Target, transcription regulator PadR N-terminal domain-containing protein: MPRTPALTSLAVAALALLAEGPTHPYEMYQTLMQRSENRLVKVRPGSLYHTVDRLAWQALVRATGTEREGNRPERTTYEITEKGTLALAERVAEILGTPVNEFPEFPLGLGEAHNLPLETVIALLRKRVGLLRADIAVLDNAIDTVRAKGLPVKYWMDVRYLRTMAEADVAALDALIDDLVSGELSWDEEKHHP

Starting nanobody, numbered sequentially along its chain: QVQLVEYGGGSVQAGGYLRLSCVASGSTLGIGLMGWYRQAPGKERELVASITRSGGTDYADSVKGRFTISRDNAKNTVYLQMNSLKPEDTAVYYCAAIFLRFNFPDYWGQGTQVTVSS

The two are predicted to dock like this:
């Protein structure tokens, strides 16, 4: 058997939906958007159709029926296979257990910040902190909603994790801004000139 | 659009049993959990039991060991077997279709009364 590439994030999302029950790709797209899964996974309709086709080719899902309603495009319903269920579990275990370098841009930009005037860096970091605090407020509202439903934490612990990480980010940046404002972190050197 | 209809409520003596059923119709896509909530007079609605499409279950501490949730995917039906009933189980029981993520409306049945007399 040829070596199979690891499931992409979109393939994981598609398999997880099909583990919930049979459906077709158009409804999968609607469900992913309704659940705000696009926060974690880049979802485009064309990519989703291609992903489901590839999963079917790999026997991780199978077609169970095709419908045509008037002049509308055909709708093919898929269901997850036993092989698909095992593949989903294996990939989730790999993601949970094995960190990877995602090559984040912000540390790169921070490492090059010395190329900007101090006042510009402080203003940009303060702007960033403001946007992160807005994100935290959105996550707090989401957490309040799922708590009001009485859902066990295991179904929303990813949202809690994201909120915790955003709070830590703000704390680190606030400390950095304090160091810049106070002069604990030097920026400009005095020029020497005759 | 999901429609939920509950069956099986009624009156029973303490220590007795009842079995509730909830028949779902319409599109069930996107629903992560089916569950039972209950609301006693003057109290807030509480989640009693929930079940995923794959059969994973969760229960409130107050009913653990006495209530069992199950489902028949072919019939789109969810069941709640209630054993060793107590007067404090008296409530209106609602079937619910619950989305696991935020900002999506849940669907509810009309409710069925369960009354447990001492």
């Amino acid at each position: 058997m040829p070596r199979t590439p690891a499931l992409t994030s979109l393939a994981v999302a598609a398999l997880a939906l099909l583990a919930e029950g049979p459906t077709h790709p158009y409804e999968m797209y609607q469900t992913l958007m309704q659940r705000s899964e696009n926060r974690l996974v880049k979802v485009r309709p064309g990519s989703l159709y291609h992903t489901v086709d590839r999963l079917a080719w790999q026997a991780l899902v199978r077609a169970t029926g095709t419908e045509r309603e008037g002049n509308r495009p055909e709708r093919t319903t898929y269901e997850i296979t036993e092989k698909g269920t095992l593949a989903l579990a294996e990939r989730v275990a790999e993601i949970l257990g094995t960190p990877v370098n995602e090559f984040p841009e912000f540390p790169l930009g921070l490492g090059e910040a010395h190329n900007l005037p101090l006042e510009t860096v402080i203003a940009l970091l303060r702007k960033r902190v403001g946007l992160l605090r807005a994100d935290i407020a959105v996550l707090d509202n989401a957490i309040d909603t799922v708590r009001a439903k009485g859902l066990p934490v295991k179904y929303w612990m990813d949202v809690r994790y994201l909120r915790t990480m955003a709070e830590a980010d703000v704390a680190a940046l606030d400390a950095l801004i304090d160091d810049l404002v106070s002069g604990e972190l030097s920026w400009d050197e005095e020029k020497h000139h005759p | 659009q999901v429609q939920l209809v509950e069956y099986g409520g009624g009156s029973v003596q303490a220590g007795g049993y009842l079995r509730l059923s909830c028949v779902a119709s319409g599109s069930t896509l996107g629903i992560g959990l089916m569950g039972w909530y209950r609301q006693a007079p003057g109290k807030e609605r509480e989640l009693v039991a929930s079940i995923t499409r794959s059969g994973g279950t969760d229960y409130a501490d107050s009913v653990k060991g006495r209530f069992t949730i199950s489902r028949d995917n072919a019939k789109n039906t969810v069941y709640l077997q209630m054993n060793s009933l107590k007067p404090e189980d008296t409530a209106v029981y609602y079937c619910a279709a619950i989305f696991l993520r935020f900002n999506f409306p849940d669907y509810w049945g009309q409710g069925t009364q369960v009354t447990v007399s001492s």

Every structure and binding outcome here is computed, and nothing is measured.

## Mutant 1

Problem: What happens when the nanobody's isoleucine 31 changes to valine in CDR1, its first binding loop, and arginine 101 to lysine in CDR3?

Solution: Predicted binding is about the same, so the starting design remains the parent sequence. Val31, like isoleucine, only grazes the target. Lys101 keeps the packing on target Arg35 and the salt bridge to target Asp158, but loses the bridge to target Glu37, which seems dispensable here.

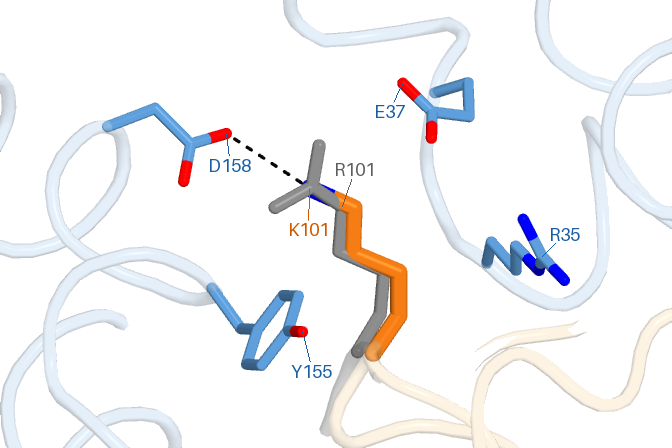
Arginine 101 to lysine, old side chain gray and new orange, with target Arg35, Glu37 and Asp158 in blue. Each close-up shows one of several predicted models, with close polar atoms joined by dashes; some don't hold up in repeat predictions, and the text doesn't count them.

## Mutant 2

Problem: What about leucine 29 to glutamate and glycine 32 to aspartate in CDR1, with leucine 100 to glutamate in CDR3?

Solution: The mutant is predicted to bind worse. In the parent sequence, Leu29 rests against target Thr23 and Glu27, and Leu100 against target Tyr155. The mutant cannot be placed reliably, but its new acids may be repelled around target Glu20 and Glu27.

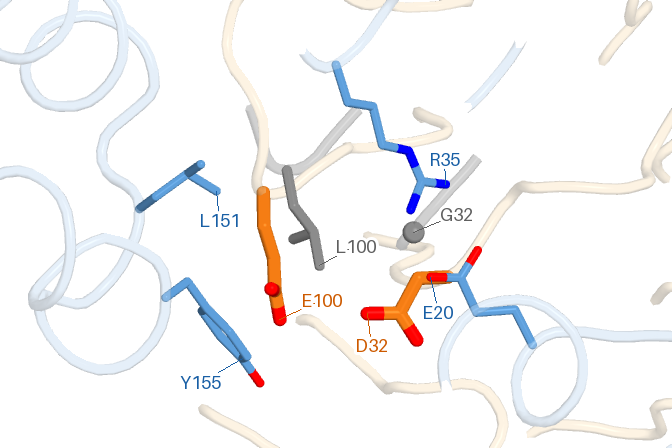
Leucine 100 to glutamate and glycine 32 to aspartate, with target Glu20, Arg35 and Tyr155.

## Mutant 3

Problem: How do aspartate 58 to asparagine in CDR2 and arginine 101 to asparagine fare?

Solution: Together they are expected to hurt. Binder Asp58 originally forms a salt bridge with target Lys154 and a hydrogen bond with target Tyr155. The new contacts are uncertain, but neutral amides cannot replace the salt bridges at either position.

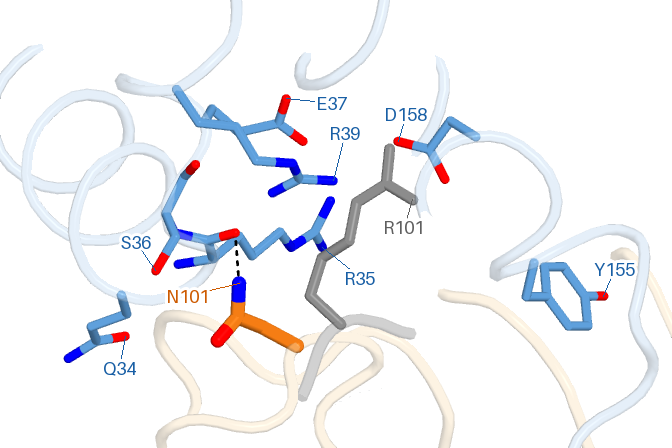
Arginine 101 to asparagine, with target Arg35, Glu37 and Asp158.

## Mutant 4

Problem: Within CDR3, what follows from isoleucine 98 to threonine and aspartate 106 to asparagine?

Solution: This mutant underperforms badly in silico, with no dependable binding arrangement. In the parent sequence, Ile98 touches target Leu151 and Asp106 pairs with target Lys149. Losing hydrophobic surface and charge together plausibly loosens the hold on this patch.

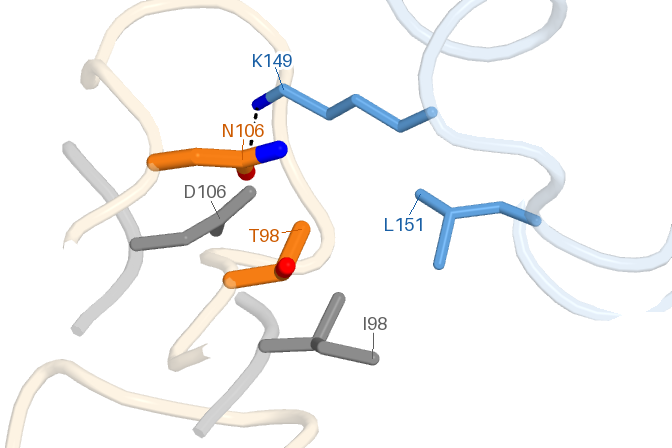
Aspartate 106 to asparagine and isoleucine 98 to threonine, with target Lys149 and Leu151.

## Mutant 5

Problem: How does CDR1 take isoleucine 31 to leucine and glycine 32 to serine?

Solution: Modelled binding hardly moves. Where isoleucine makes only glancing contact, Leu31 packs against target Glu20 and forms a backbone hydrogen bond with target Arg35. Binder Ser32 stays peripheral. Extra contacts do not automatically improve a design.

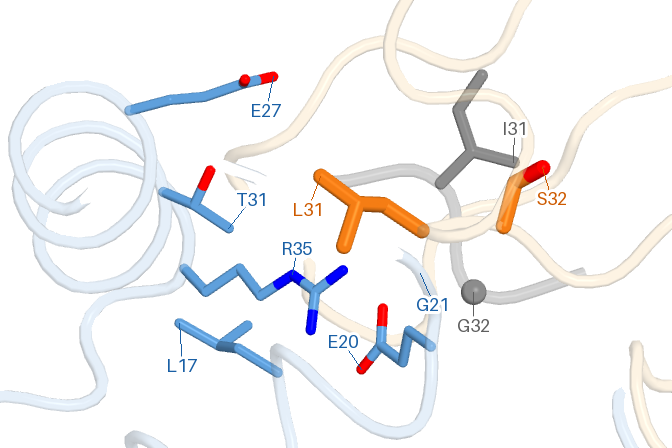
Isoleucine 31 to leucine and glycine 32 to serine, with target Glu20 and Arg35.

## Mutant 6

Problem: What if we change leucine 29 to serine and arginine 101 to lysine?

Solution: The prediction stays level. Ser29 trades leucine's packing for a hydrogen bond to target Glu27. Lys101 keeps only its salt bridge to target Asp158, while binder Phe102 gains contact with target Ser36. Gains and losses may cancel.

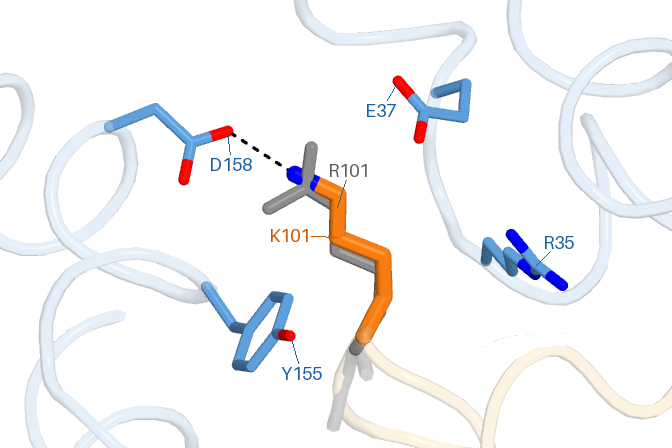
Arginine 101 to lysine, with target Arg35, Glu37 and Asp158.

## Mutant 7

Problem: What do you expect from leucine 29 to glutamine and glycine 30 to serine in CDR1, plus phenylalanine 102 to isoleucine in CDR3?

Solution: Computed binding is essentially unchanged. Gln29 still touches target Glu27, and Ser30 adds a hydrogen bond to target Gln34. That might offset Ile102 losing the ring's hydrophobic contacts with target Ala142 and Val159.

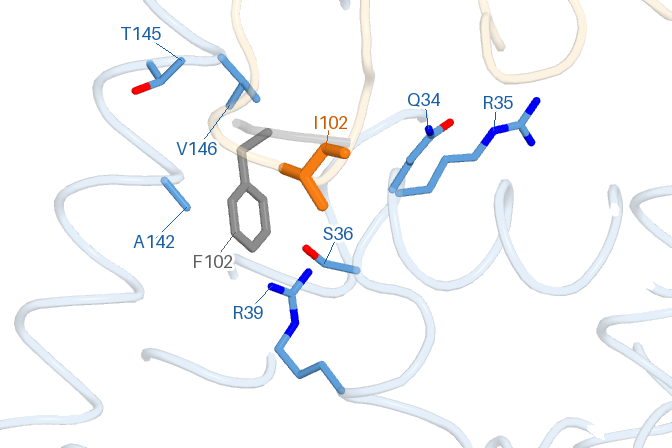
Phenylalanine 102 to isoleucine, with target Arg35, Ala142 and Val146.

## Mutant 8

Problem: Where do leucine 29 to threonine and arginine 101 to glutamine leave us?

Solution: The mutant roughly ties with the parent sequence in silico. Thr29 both touches and hydrogen-bonds to target Glu27. Gln101 loses the salt bridges but still lies against target Arg35, suggesting that a long neutral side chain can serve in this combination.

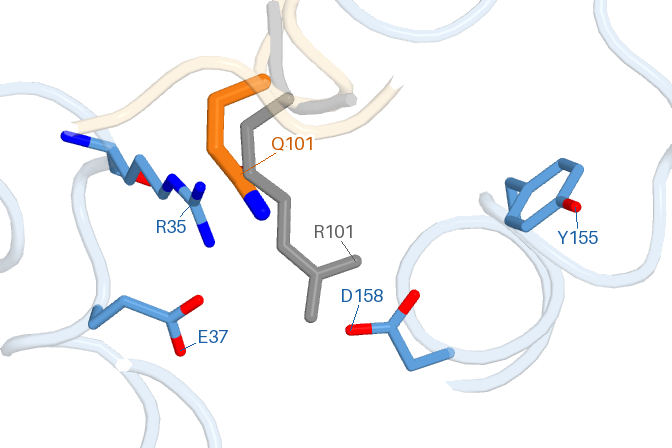
Arginine 101 to glutamine, with target Arg35, Glu37 and Asp158.

## Mutant 9

Problem: What comes of aspartate 58 to asparagine, with leucine 100 to methionine and phenylalanine 104 to valine in CDR3?

Solution: Worse binding is predicted, and the mutant's placement is unclear. In the parent sequence, Leu100 contacts target Tyr155 and Phe104 contacts target Gln34. Asn58 also appears in mutant 3, casting suspicion on the lost charge pairing with target Lys154, though neither mutant isolates it.

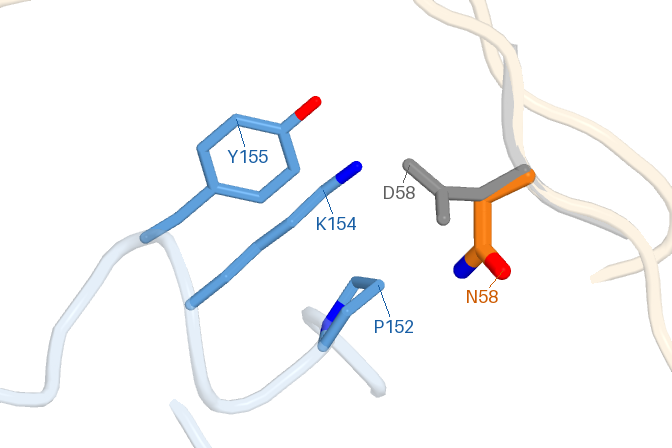
Aspartate 58 to asparagine, overlaid on the parent sequence's pose, with target Pro152, Lys154 and Tyr155.

## Mutant 10

Problem: How about threonine 52 to leucine in CDR2 and asparagine 103 to serine in CDR3?

Solution: The mutant is predicted to bind better and becomes the parent sequence. Leu52 meets target Tyr155 as threonine does, perhaps offering the ring more hydrophobic surface. Ser103 brushes target Gln34, Arg35 and Lys149, where asparagine has no stable contact, and binder Phe104 leaves target Gln34. Either change could be responsible.

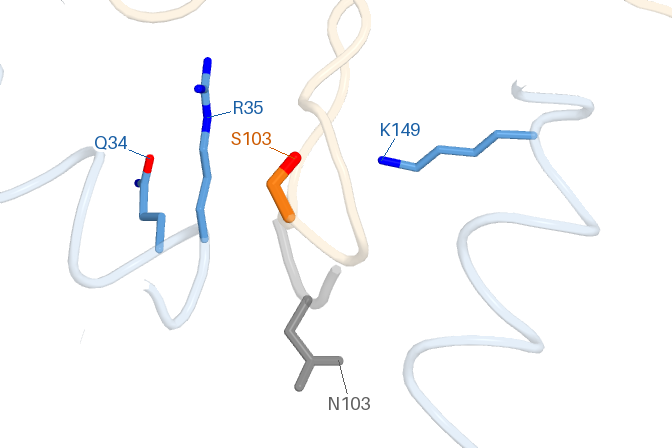
Asparagine 103 to serine, the old binder overlaid on the new pose, with target Gln34, Arg35 and Lys149.

## Mutant 11

Problem: What is the effect of leucine 33 to glutamate in CDR1 and arginine 53 to glutamate in CDR2?

Solution: These changes are expected to hurt greatly, and no trustworthy complex emerges. In the parent sequence, Leu33 skims target Leu151 and Tyr155, while Arg53 lies along target Glu20, Gly21 and Pro22. One acid probably lands beside hydrophobic surface, and the other beside a like charge.

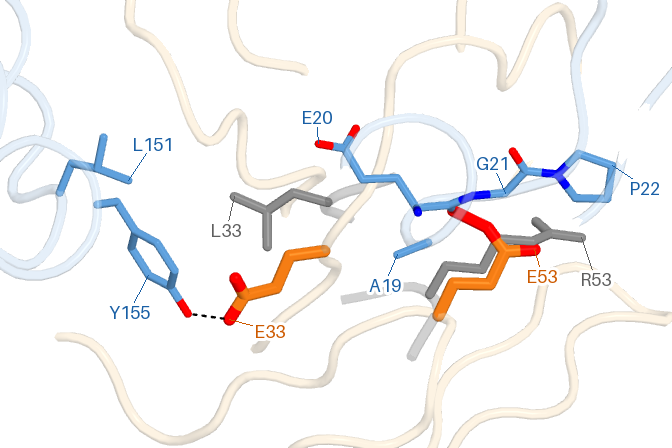
Arginine 53 and leucine 33 to glutamate, with target Glu20, Leu151 and Tyr155.

## Mutant 12

Problem: What happens with leucine 29 to serine, glycine 32 to glutamine and leucine 100 to glycine?

Solution: This mutant outperforms the parent sequence in silico and replaces it. Ser29 gives up leucine's packing, but Gln32 reaches target Arg35. Gly100 exchanges contact with target Tyr155 for a backbone hydrogen bond to target Lys149.

Elsewhere, binder Gly30 and Thr57 gain backbone hydrogen bonds to target Arg35 and Lys154, respectively, and binder Leu33 replaces Ile98 against target Leu151. Binder Asp58 and Phe99 lose their hydrogen bonds to target Tyr155 and Lys149. Glycine's flexibility may let the loops resettle, although no single change can claim the gain.

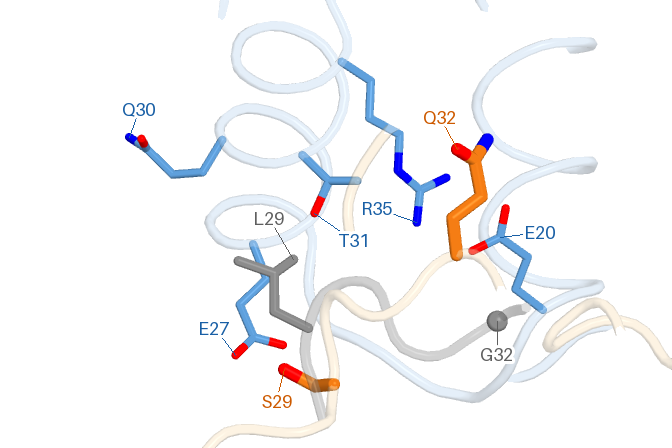
Leucine 29 to serine and glycine 32 to glutamine, with target Glu20, Glu27 and Arg35.

## Mutant 13

Problem: How do glycine 30 to alanine, glutamine 32 to asparagine and arginine 101 to glycine compare?

Solution: Predicted binding is far worse. Ala30 and Asn32 preserve contact with target Arg35. Gly101, however, forfeits the salt bridges to target Glu37 and Asp158 and a hydrogen bond to the backbone of target Tyr155. Binder Thr57 and Phe99 also lose backbone hydrogen bonds, and a new salt bridge from binder Arg53 to target Glu20 apparently cannot compensate.

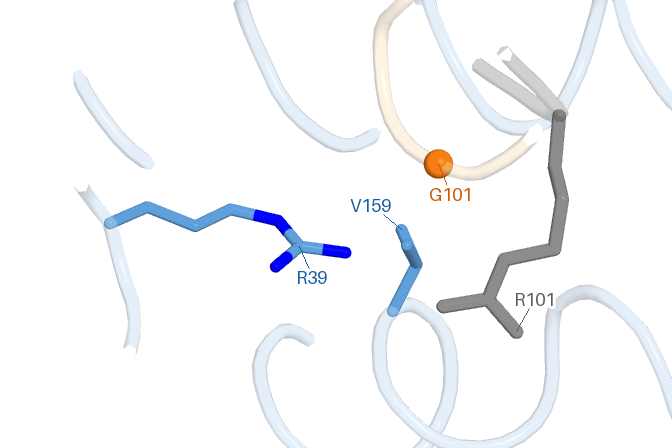
Arginine 101 to glycine, the old binder overlaid on the new pose, with target Arg39 and Val159.

## Mutant 14

Problem: And if glycine 30 to alanine and arginine 101 to glycine come with serine 54 to threonine in CDR2?

Solution: Again the mutant underperforms severely in silico. Ser54 touches target Glu20 in the parent sequence, but the mutant's own contacts are unresolved. Removing the side chain that reaches target Glu37 and Asp158 is the likeliest shared cause.

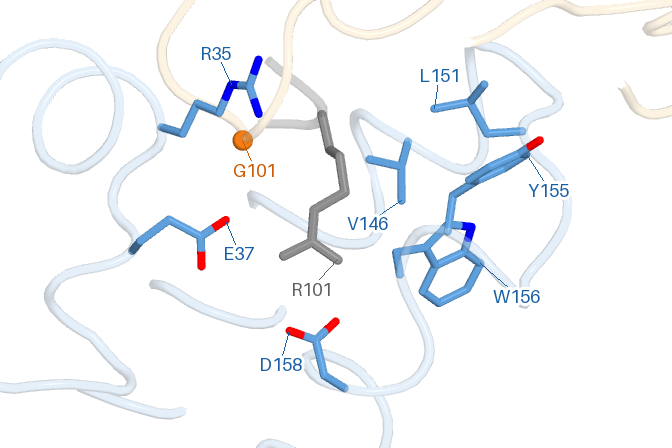
Arginine 101 to glycine, with target Glu37, Tyr155 and Asp158.

## Mutant 15

Problem: What about glutamine 32 to asparagine, serine 54 to threonine and, in CDR3, phenylalanine 99 to isoleucine?

Solution: The combination is expected to hurt. The shorter Asn32 turns from target Arg35 to Glu20, which binder Thr54 now only grazes. Ile99 touches target Gln34 instead of hydrogen-bonding to target Arg35, and binder Arg101 loses target Glu37. A looser hold on this target helix may explain the decline.

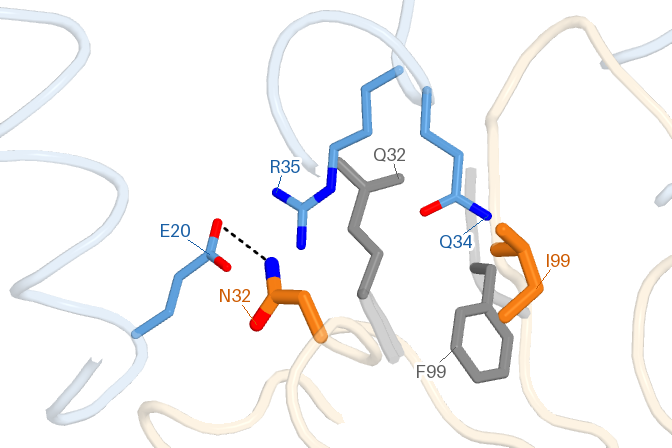
Glutamine 32 to asparagine and phenylalanine 99 to isoleucine, with target Glu20, Gln34 and Arg35.

## Mutant 16

Problem: What do glycine 30 to alanine and glutamine 32 to asparagine do on their own?

Solution: The mutant is predicted to bind worse. Both positions keep their contacts with target Arg35, and binder Arg101 replaces Leu33 against target Leu151, so the contacts explain little. Mutant 13 differs only by Gly101 and falls much further, supporting a role for that side chain.

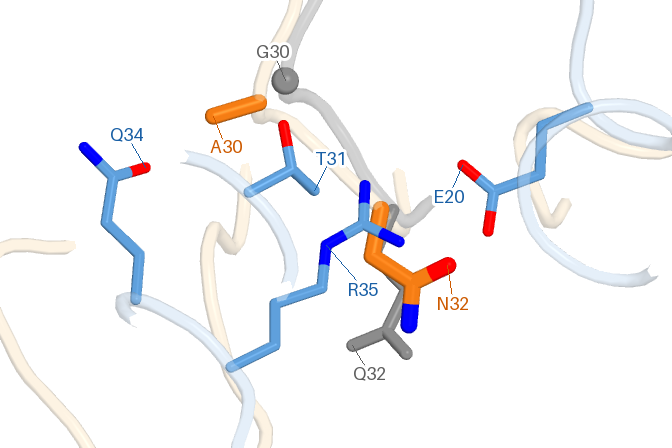
Glutamine 32 to asparagine and glycine 30 to alanine, with target Glu20, Gln34 and Arg35.

## Mutant 17

Problem: What if glycine 30 to alanine is paired with phenylalanine 99 to isoleucine?

Solution: No real difference in binding is predicted, and the parent sequence stays. Both positions retain backbone hydrogen bonds to target Arg35, which need no particular side chain. Since Ala30 is tolerated here, Asn32 looks the likelier liability in mutant 16.

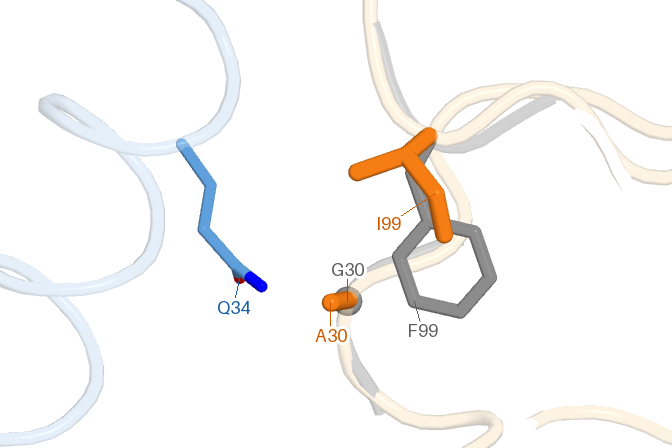
Glycine 30 to alanine and phenylalanine 99 to isoleucine, with target Gln34.

## Mutant 18

Problem: What results from serine 29 to alanine, isoleucine 31 to valine and leucine 52 to glycine?

Solution: Much worse binding is predicted. Binder positions 29 and 31 contribute little contact before or after, whereas Gly52 nearly loses touch with target Tyr155. Binder Leu47 leaves target Leu151, and target Lys154 loses its hydrogen bond with binder Thr57 and packing with binder Asp58. Leu52 plausibly supports this whole patch.

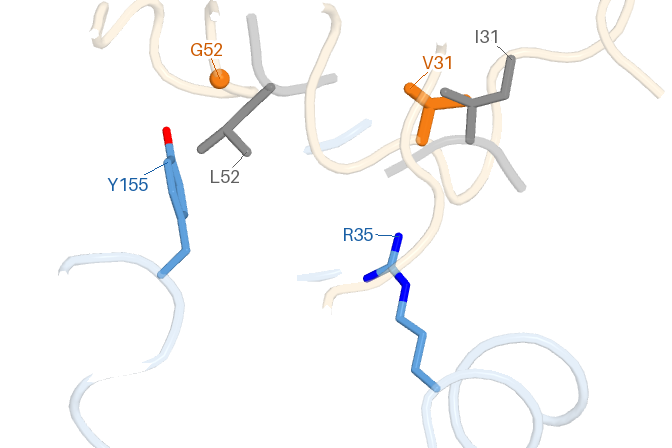
Isoleucine 31 to valine and leucine 52 to glycine, with target Arg35 and Tyr155.

## What the predictions favor

The best design is mutant 12, predicted to bind far better than the start, with moderate confidence in its interface. It carries threonine 52 to leucine, asparagine 103 to serine, leucine 29 to serine, glycine 32 to glutamine and leucine 100 to glycine.

Final nanobody: QVQLVEYGGGSVQAGGYLRLSCVASGSTSGIQLMGWYRQAPGKERELVASILRSGGTDYADSVKGRFTISRDNAKNTVYLQMNSLKPEDTAVYYCAAIFGRFSFPDYWGQGTQVTVSS

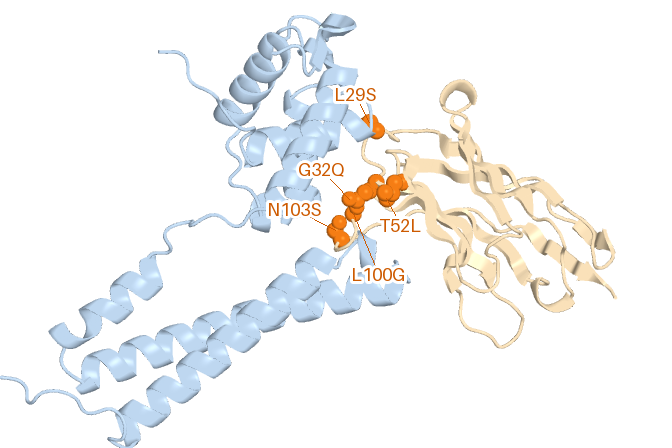
The final complex, target pale blue and binder pale orange, with side chains that differ from the start as orange spheres.

Along target Lys149 to Tyr155, the predictions favor hydrophobic packing flanked by acids. Binder Leu52 meets target Tyr155, binder Leu33 and Leu47 meet target Leu151, and binder Ile98 and Phe104 lie against target Lys149. Binder Asp58 and Asp106 pair with target Lys154 and Lys149. Binder Phe102 covers nearby hydrophobic surface, though isoleucine is tolerated in one combination.

Around target Arg35, they favor glutamine at binder position 32 and backbone hydrogen bonds from positions 30 and 99. Binder position 101 suits a long polar side chain: arginine reaches target Glu37 and Asp158, while lysine and glutamine are tolerated in the starting background. Binder positions 29 and 31 accept several neutral residues.

Because the changes come in groups, individual lessons remain inferences. The predictions argue against glycine at binder positions 52 and 101, asparagine at 32, neutralizing binder Asp58 or Asp106, and adding acids near target Glu20, Glu27 or the hydrophobic surface of target Leu151 and Tyr155.